# Substitutions in an antibody Fv against a YlbF family regulator

The target is a bacterial YlbF family regulator.

Target sequence: MSDSEMKEAIKEFADKIMASDTYKEYLYQREKIKKQPELYDKVNEFRQRNFELQNETDGEDLFDRMDAFEKEYEKFRENPLVDDFLRAELSFCRLMQEVDLLLAQAIDFEL

Starting Fv, with heavy (HC) and light (LC) chains each numbered sequentially: VH: QVQLVQSGAEVKKPGASVKVSCKAFGYTFTDYNIHWVRQAPGQGLEWVGWINGYIGLTNYAQKFQGRVTMTRDTSISTAYMELSRLRSDDTAVYYCARERRPAGGLGIWGQGTMVTVSS VL: DIQMTQSPSSVSASVGDRVTIACRASESILFFLNWYQQRPGKAPQLLIYAADSLQSGVPSRFSGSGSGTDFTLTINSLQPEDFATYYCQQDLEDPSTFGGGTKLEIK

Predicted structure:
């Protein structure tokens, strides 16, 4: 299979992913929440704070700070605009993880 | 049964204000955005803005910025649109409509409220 | 703002005909295009969302296609109840905007 043939096959596969209800819902919700940039910025702030907490190894009061973060995050997610986006994003991420797994299995490549 | 029921027709003089109500039935009001769309007699559809049912976030078309106020009362599942400093070209049927969830279009419409502005 | 241009503004057709209605956006709206039917004296009703998805309860003779800037509503085998005005709408960006409408009349 030529390099050009491989690129065309990948494009055709990507087109099927983009036609899926899961991708369409993700893109719709992403564009919808971006119309409220303060909410979208806050989503990104929560992601950054979660990343920082999870990479902290020896922080004093880490357990209490993680608990406080989780309570704040639960409150933030009560907003349906936020919750719809996060659920749609998770569903799309799971779809892509499944695609990765199926591809690896089909070519007998261990991940 | 999911439906939106709007307040009755209004006749106003130029310079006055009008407040149209939109009561929701058959679904969790706070889960959805409500849009307002108007239609002048014999004309097409014009988007006015939306309000979020949960926390009351709004976005208005620039044309109405400063004259329109959208509010809601979650205890009675009702959205409101108030338009101030009315002029004759505000004469239209005003519709409320609910977004689909999952996303895509305005799936549920109220019956419309005719607002007539005349001297 | 994204302008939506519908064509034709009116069309005359007979029961049983196939009709196509075009909608063009002034810039790409991806698949964020909805179609509505409005009968005289009634509120609009959603027919198609996300360019090609049929709303619940809408007959299968209605279909939508297109992406980017060029979109089409097709009505196969017109029925008497299909004589109405049709609007496209983009909901990618605020303000959401509608096409000028296409009135479908009986020949």
């Amino acid at each position: 299979m030529s390099d050009s043939e491989m690129k065309e096959a990948i494009k055709e596969f990507a087109d099927k992913i983009m036609a899926s209800d899961t991708y369409k819902e993700y893109l719709y919700q992403r564009e919808k929440i971006k119309k409220q940039p303060e909410l979208y910025d806050k989503v990104n702030e929560f992601r950054q704070r979660n990343f920082e907490l999870q990479n902290e190894t020896d922080g004093e009061d880490l357990f209490d700070r993680m608990d406080a973060f989780e309570k704040e995050y639960e409150k933030f997610r009560e907003n349906p605009l936020v919750d719809d986006f996060l659920r749609a994003e998770l569903s799309f991420c799971r779809l892509m993880q499944e695609v990765d797994l199926l591809l690896a299995q089909a070519i007998d490549f261990e991940l | 049964q999911v439906q939106l029921v709007q307040s009755g027709a209004e006749v106003k003089k130029p310079g006055a204000s009008v407040k149209v109500s939109c009561k929701a039935f058959g679904y969790t009001f706070t889960d959805y955005n409500i849009h307002w769309v108007r239609q002048a007699p014999g004309q097409g559809l014009e988007w006015v803005g939306w309000i979020n049912g949960y926390i009351g976030l709004t976005n208005y078309a620039q044309k109405f910025q400063g004259r329109v106020t959208m509010t809601r009362d979650t205890s009675i599942s009702t959205a409101y649109m108030e338009l101030s400093r009315l002029r004759s070209d505000d004469t239209a049927v005003y519709y409320c409509a609910r977004e689909r969830r999952p996303a895509g279009g305005l799936g549920i419409w109220g019956q419309g409220t005719m607002v007539t502005v005349s001297s | 703002d994204i302008q939506m241009t519908q064509s034709p503004s009116s069309v005359s057709a007979s029961v049983g005909d196939r009709v196509t209605i075009a909608c063009r956006a002034s810039e790409s709206i991806l698949f964020f295009l909805n179609w509505y039917q409005q009968r005289p004296g009634k509120a609009p009703q959603l027919l198609i969302y996300a360019a090609d998805s049929l709303q619940s309860g809408v007959p299968s003779r209605f279909s939508g296609s297109g992406s980017g800037t060029d979109f089409t509503l097709t009505i196969n085998s017109l029925q008497p109840e299909d004589f109405a005005t049709y609007y496209c709408q983009q909901d990618l960006e605020d303000p959401s905007t509608f096409g000028g409408g296409t009135k479908l009349e009986i020949k």

Every structure and outcome here is a computed prediction, and no binding has been measured.

## The loops facing target residues 24 to 32

Round 1. What does HC A103→E do in CDR-H3, where the alanine lies against target Y28 and makes a backbone hydrogen bond with target E25?

Result: Predicted affinity is about the same, and the starting design remains the current lead. The glutamate sits near the like charge of target E25, while HC P102 gains packing against E25 and a backbone hydrogen bond with target Q29. These gains may offset the repulsion.

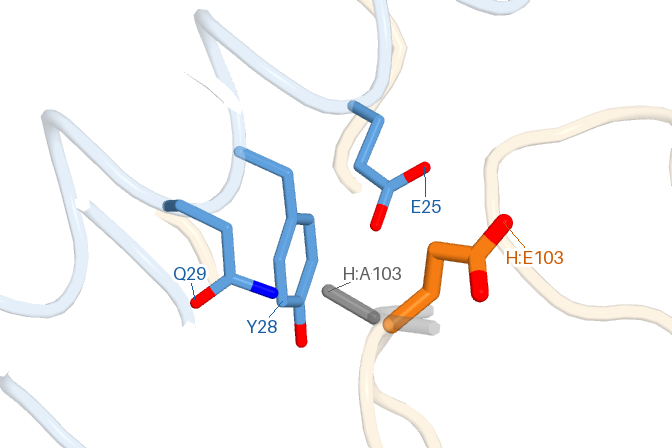
HC A103→E, with the old side chain in gray, the new one in orange, and target E25, Y28 and Q29 in blue. Dashes in these pictures mark polar contacts in a single prediction; the text goes by what most predictions agree on, which may be fewer bonds.

Round 2. What follows from LC F31→L, which replaces a CDR-L1 ring resting on target K24 and L27?

Result: The modelled interface is no better or worse overall, so the phenylalanine stays. Leucine keeps only the L27 contact, and the Fv shifts, trading CDR-H2 packing at target Q36 and N79 for more at target P80. HC P102 also reaches target D21. A smaller hydrophobic side chain seems adequate here.

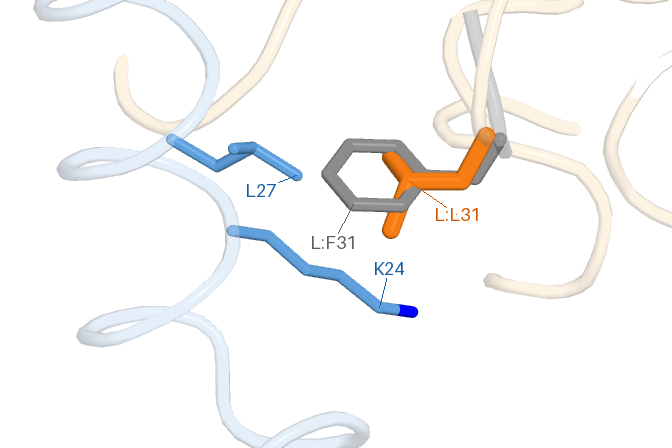
LC F31→L beside target K24 and L27.

Round 3. The next ring along nestles against target L27, Y28 and E31. How does LC F32→K fare?

Result: Predicted affinity is far lower, and the variant cannot be placed reliably on the target. Lysine could in principle pair with target E31, but it probably cannot replace the flat, nonpolar face that covers this stretch of helix.

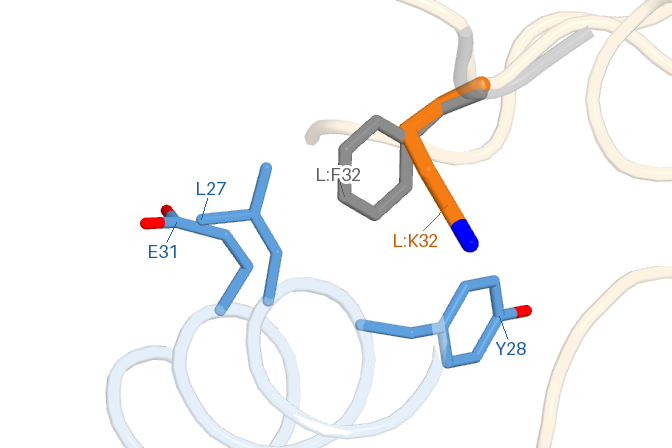
LC F32→K laid onto the earlier design's pose, with target L27, Y28 and E31.

Round 4. What happens with HC E99→M, at a CDR-H3 glutamate that forms a salt bridge with target K32?

Result: The modelled interface deteriorates, leaving no dependable binding orientation. Methionine has similar reach but no charge, so the missing salt bridge is the likely cause.

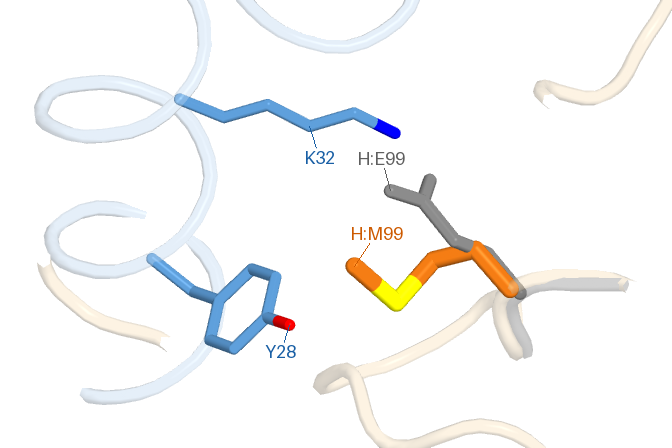
HC E99→M laid onto the earlier design's pose, with target Y28 and K32.

Round 5. How does the design respond to LC L92→D, where the CDR-L3 leucine leans on target E31?

Result: Predicted affinity is lower, and the arrangement of the complex becomes uncertain. Aspartate presumably offers less packing surface while bringing a negative charge up to an acidic target residue.

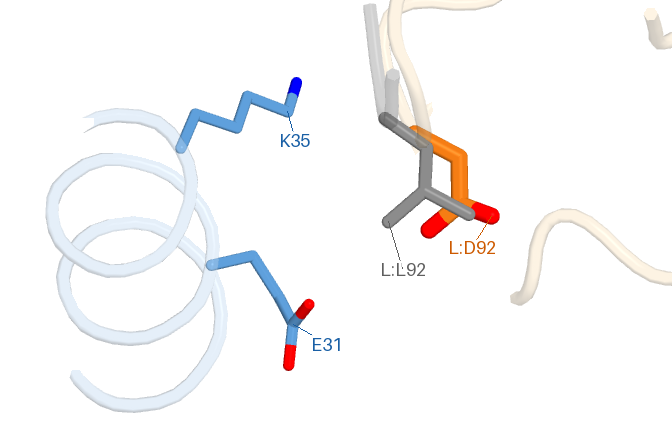
LC L92→D with target E31 and K35.

Round 6. What about LC F32→W, a larger ring in place of the one touching target L27, Y28 and E31?

Result: The modelled interface deteriorates sharply, and no trustworthy pose emerges. Taken with the lysine variant, this suggests that the site needs phenylalanine's size and shape, and that aromatic character alone is not enough.

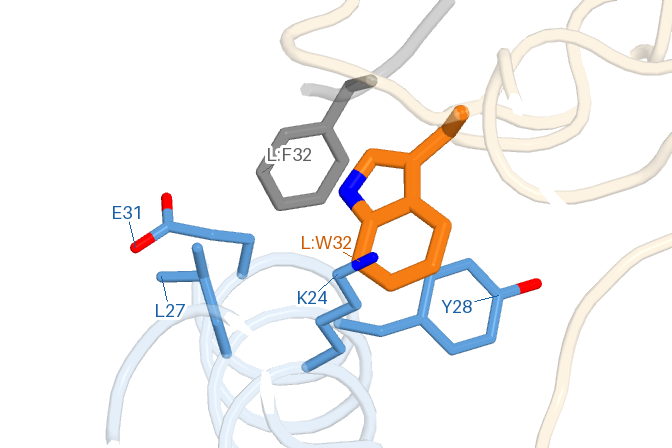
LC F32→W with target K24, L27, Y28 and E31.

Round 7. In CDR-H3, HC G104 makes a backbone hydrogen bond with target Y28, which HC G105 only grazes. What do HC G104→M and HC G105→Y do together?

Result: The pair gives lower predicted affinity, so the starting design is still the current lead. The variant has no clear placement on the target. Two bulky side chains may crowd the loop or restrict its backbone, though this round cannot separate their effects.

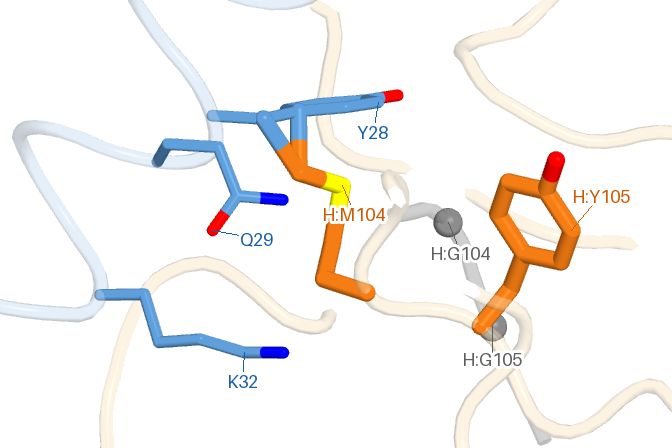
HC G104→M and HC G105→Y with target Y28, Q29 and K32.

## Around target N79 and Y28

Round 8. What comes of HC I55→D, at a CDR-H2 isoleucine that only brushes target N79?

Result: Predicted affinity is far higher, and this variant becomes the current lead. Aspartate also makes only glancing contact with N79. Elsewhere, HC R101 is no longer close to the like charge of target R87, and HC G104 loses its hydrogen bond with target Y28. These contacts do not readily explain so large a gain; a small polar residue may simply suit this spot better.

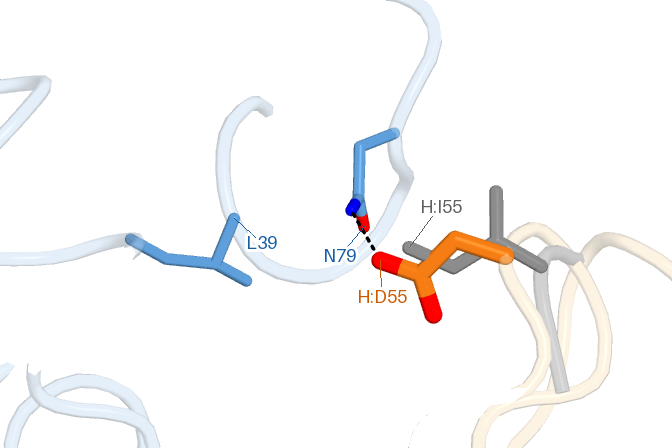
HC I55→D with target L39 and N79.

Round 9. What is the effect of HC G105→A, which adds a methyl group where glycine skims target Y28?

Result: Predicted affinity hardly moves, and glycine is retained. Alanine has no consistent target contact. HC A103 loses its backbone hydrogen bond with target E25, while HC R101 gains contact with target P80, and HC P102 with target E25 and Q29. The loop seems able to absorb a small addition.

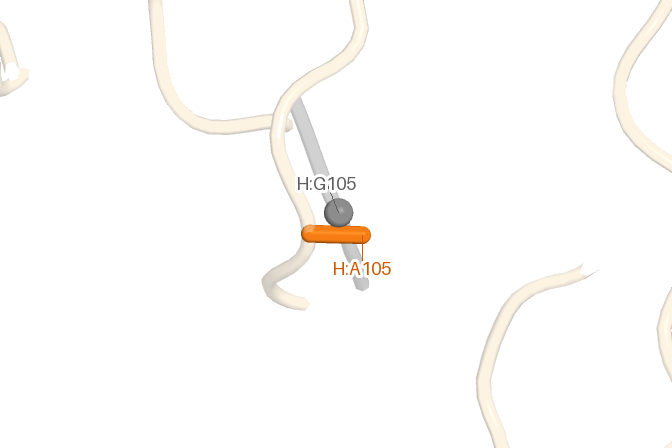
HC G105→A, with no target residue close enough to be drawn.

Round 10. The current lead's new aspartate lightly touches target N79. How does HC D55→P compare?

Result: The modelled interface deteriorates, even though proline packs more closely against N79. Both nonpolar residues seen here trail aspartate, which suggests that polarity or charge matters more than contact. Proline may also constrain the loop.

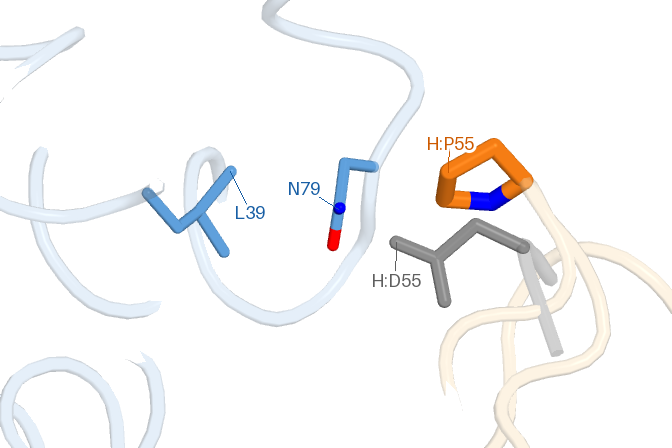
HC D55→P with target L39 and N79.

Round 11. HC T58 in CDR-H2 has no lasting target contact, whereas LC F32 covers target L27, Y28 and E31. What happens when HC T58→L is combined with LC F32→E?

Result: Predicted affinity is much lower, with no reliable model of the complex. Neither substitution is tested alone, but losing the ring is the likelier cause, given the lysine and tryptophan variants. Glutamate could also repel target E31.

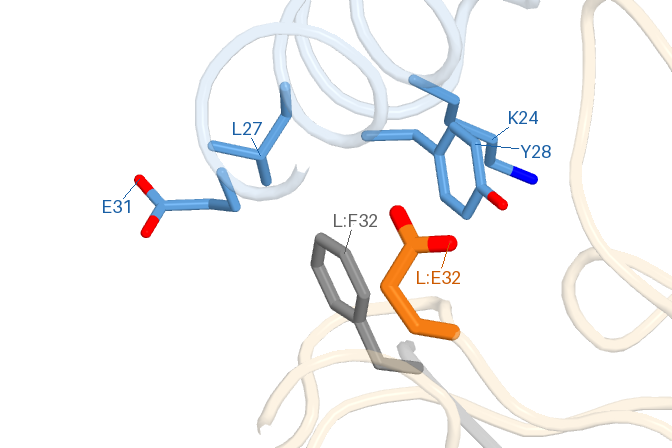
LC F32→E with target K24, L27, Y28 and E31.

Round 12. What does HC Y54→A do, at a CDR-H2 tyrosine lying across target E78, N79 and P80?

Result: The modelled interface deteriorates greatly. Alanine just reaches P80, and new packing between HC P102 and target E25 does not compensate. The broad ring probably anchors CDR-H2 on this patch.

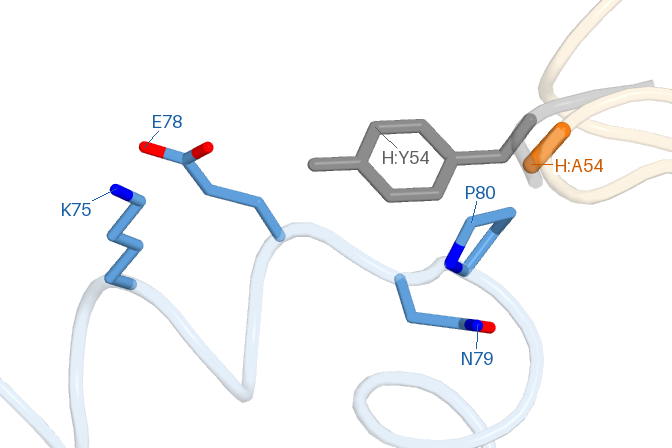
HC Y54→A with target K75, E78, N79 and P80.

Round 13. How does HC G105→Y fare by itself, at the glycine on the fringe of target Y28?

Result: Predicted affinity is lower. Tyrosine still only grazes Y28, and HC P102 gains contacts with target E25 and Q29, so the contacts offer no clear explanation. Since alanine is tolerated, bulk may disturb the loop itself.

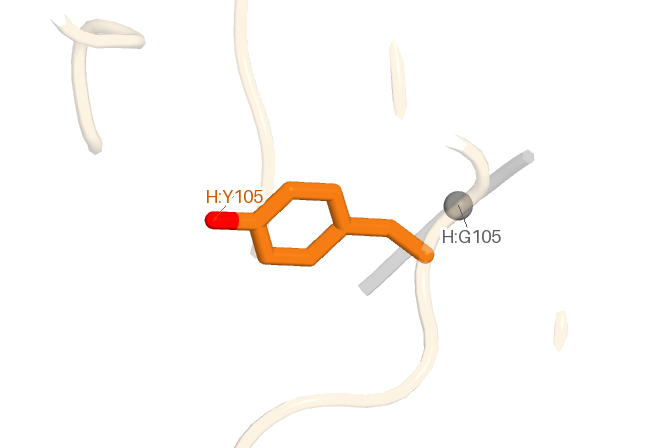
HC G105→Y, with no target residue near enough to be shown.

## Along the helix from target D21 to K32

Round 14. HC A103 rests on target Y28 and has a backbone hydrogen bond with target E25, while LC L30 in CDR-L1 scarcely meets target L27. What do HC A103→R and LC L30→K do together?

Result: The modelled interface improves, and both substitutions join HC D55 in the current lead. Arginine forms salt bridges with target D21 and E25 and packs against E25 and Y28. Lysine lies along L27, though near the like charge of target R30. HC P102 gains contacts with target E25 and Q29, and HC G104 recovers its hydrogen bond with target Y28. Pairing with the acidic patch is a plausible reason, but neither substitution can be credited alone.

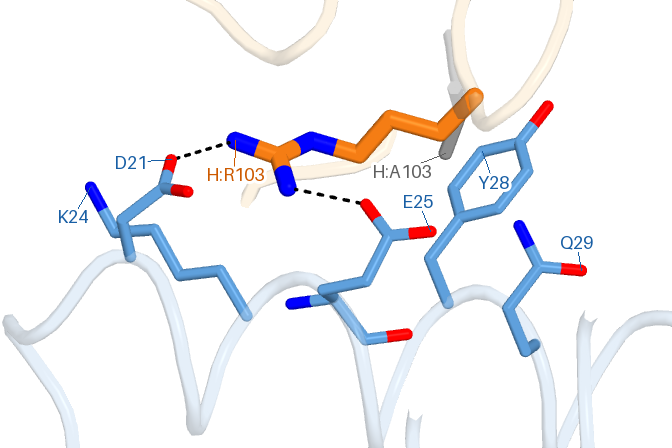
HC A103→R with target D21, K24, E25, Y28 and Q29.

Round 15. The neighbouring CDR-H3 proline now sits against target E25 and has a backbone hydrogen bond with target Q29. What follows from HC P102→S?

Result: Predicted affinity is higher, and serine is carried into the current lead. It hydrogen-bonds with E25. Hydrogen bonds also appear from HC N52 and HC D55 to target Q36, and from HC E99 to target Y28. Those from HC Y54 to target E78 and HC D55 to target N79 disappear, as does the packing of HC R103 against target Y28. The gain may reflect both the new hydroxyl and a more flexible loop that lets the heavy chain resettle.

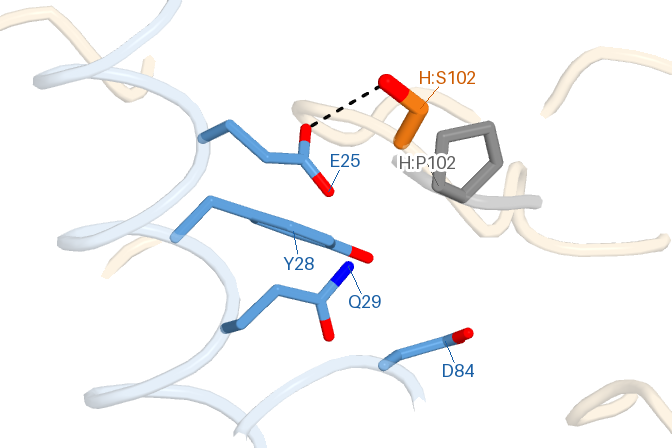
HC P102→S with target E25, Y28, Q29 and D84.

Round 16. What is the effect of LC D52→S, at a CDR-L2 aspartate salt-bridged to target K24?

Result: Predicted affinity is essentially unchanged, and the current lead keeps its aspartate. Serine makes only marginal contact with K24. This salt bridge seems to add little, perhaps because water competes well for both charges.

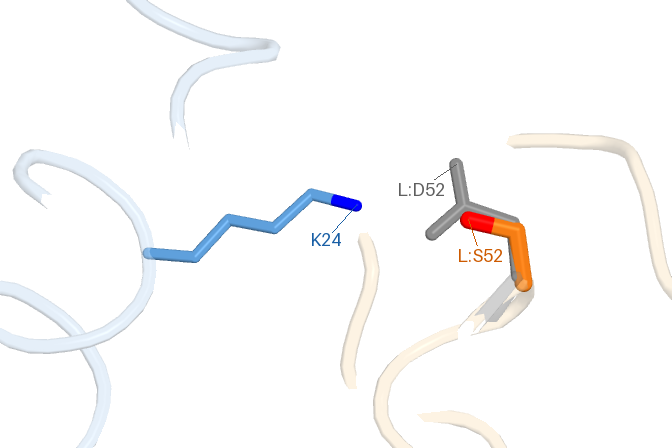
LC D52→S beside target K24.

Round 17. What about HC N33→V, at a CDR-H1 asparagine in faint contact with target K32?

Result: The modelled interface deteriorates, so asparagine stays. Valine touches K32 just as faintly, and LC A50 loses a backbone hydrogen bond with target K24. The local contacts do not explain the decline, though a branched, nonpolar side chain might subtly alter how the loops sit.

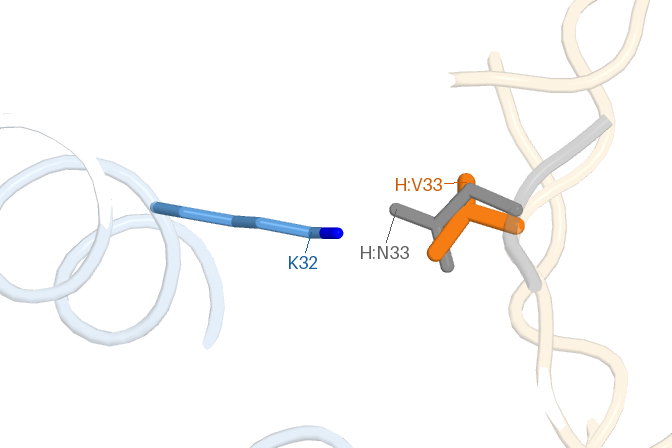
HC N33→V beside target K32.

## The whole interface

The best design overall is the one from round 15, carrying HC I55→D, HC P102→S, HC A103→R and LC L30→K. Its predicted affinity is far higher than the starting design's, and its interface is modelled with confidence.

Final Fv sequence: VH: QVQLVQSGAEVKKPGASVKVSCKAFGYTFTDYNIHWVRQAPGQGLEWVGWINGYDGLTNYAQKFQGRVTMTRDTSISTAYMELSRLRSDDTAVYYCARERRSRGGLGIWGQGTMVTVSS VL: DIQMTQSPSSVSASVGDRVTIACRASESIKFFLNWYQQRPGKAPQLLIYAADSLQSGVPSRFSGSGSGTDFTLTINSLQPEDFATYYCQQDLEDPSTFGGGTKLEIK

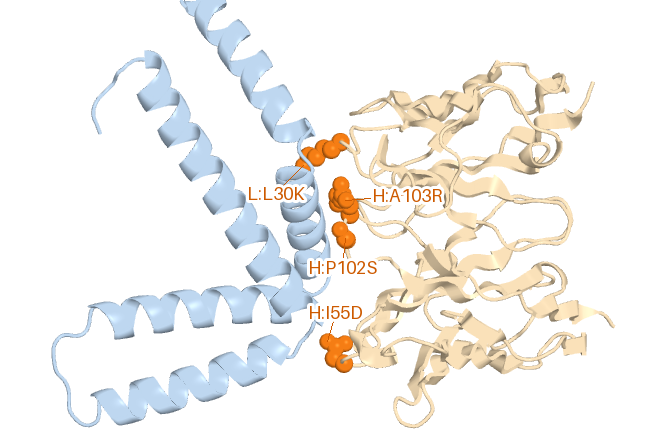
The whole final complex, with the target in pale blue, the binder in pale orange and the side chains that differ from the start as orange spheres.

What does this target want from a binder? The predictions favor two aromatic anchors: phenylalanine at LC 32 against target L27, Y28 and E31, and tyrosine at HC 54 across target E78, N79 and P80. They also favor glutamate at HC 99 opposite target K32, and leucine at LC 92 against target E31.

Around these, they favor small polar side chains: aspartate at HC 55 near target Q36 and N79, serine at HC 102 by target E25, and asparagine at HC 33. Arginine at HC 103, facing target D21 and E25, is favored in combination with lysine at LC 30. There is more latitude at LC 31, which accepts leucine, and at LC 52, which accepts serine.

The predictions argue against replacing either anchor, even with a larger ring at LC 32. They also disfavor a nonpolar residue at HC 33, HC 55 or HC 99, an acid at LC 92, and a bulky side chain at HC 105.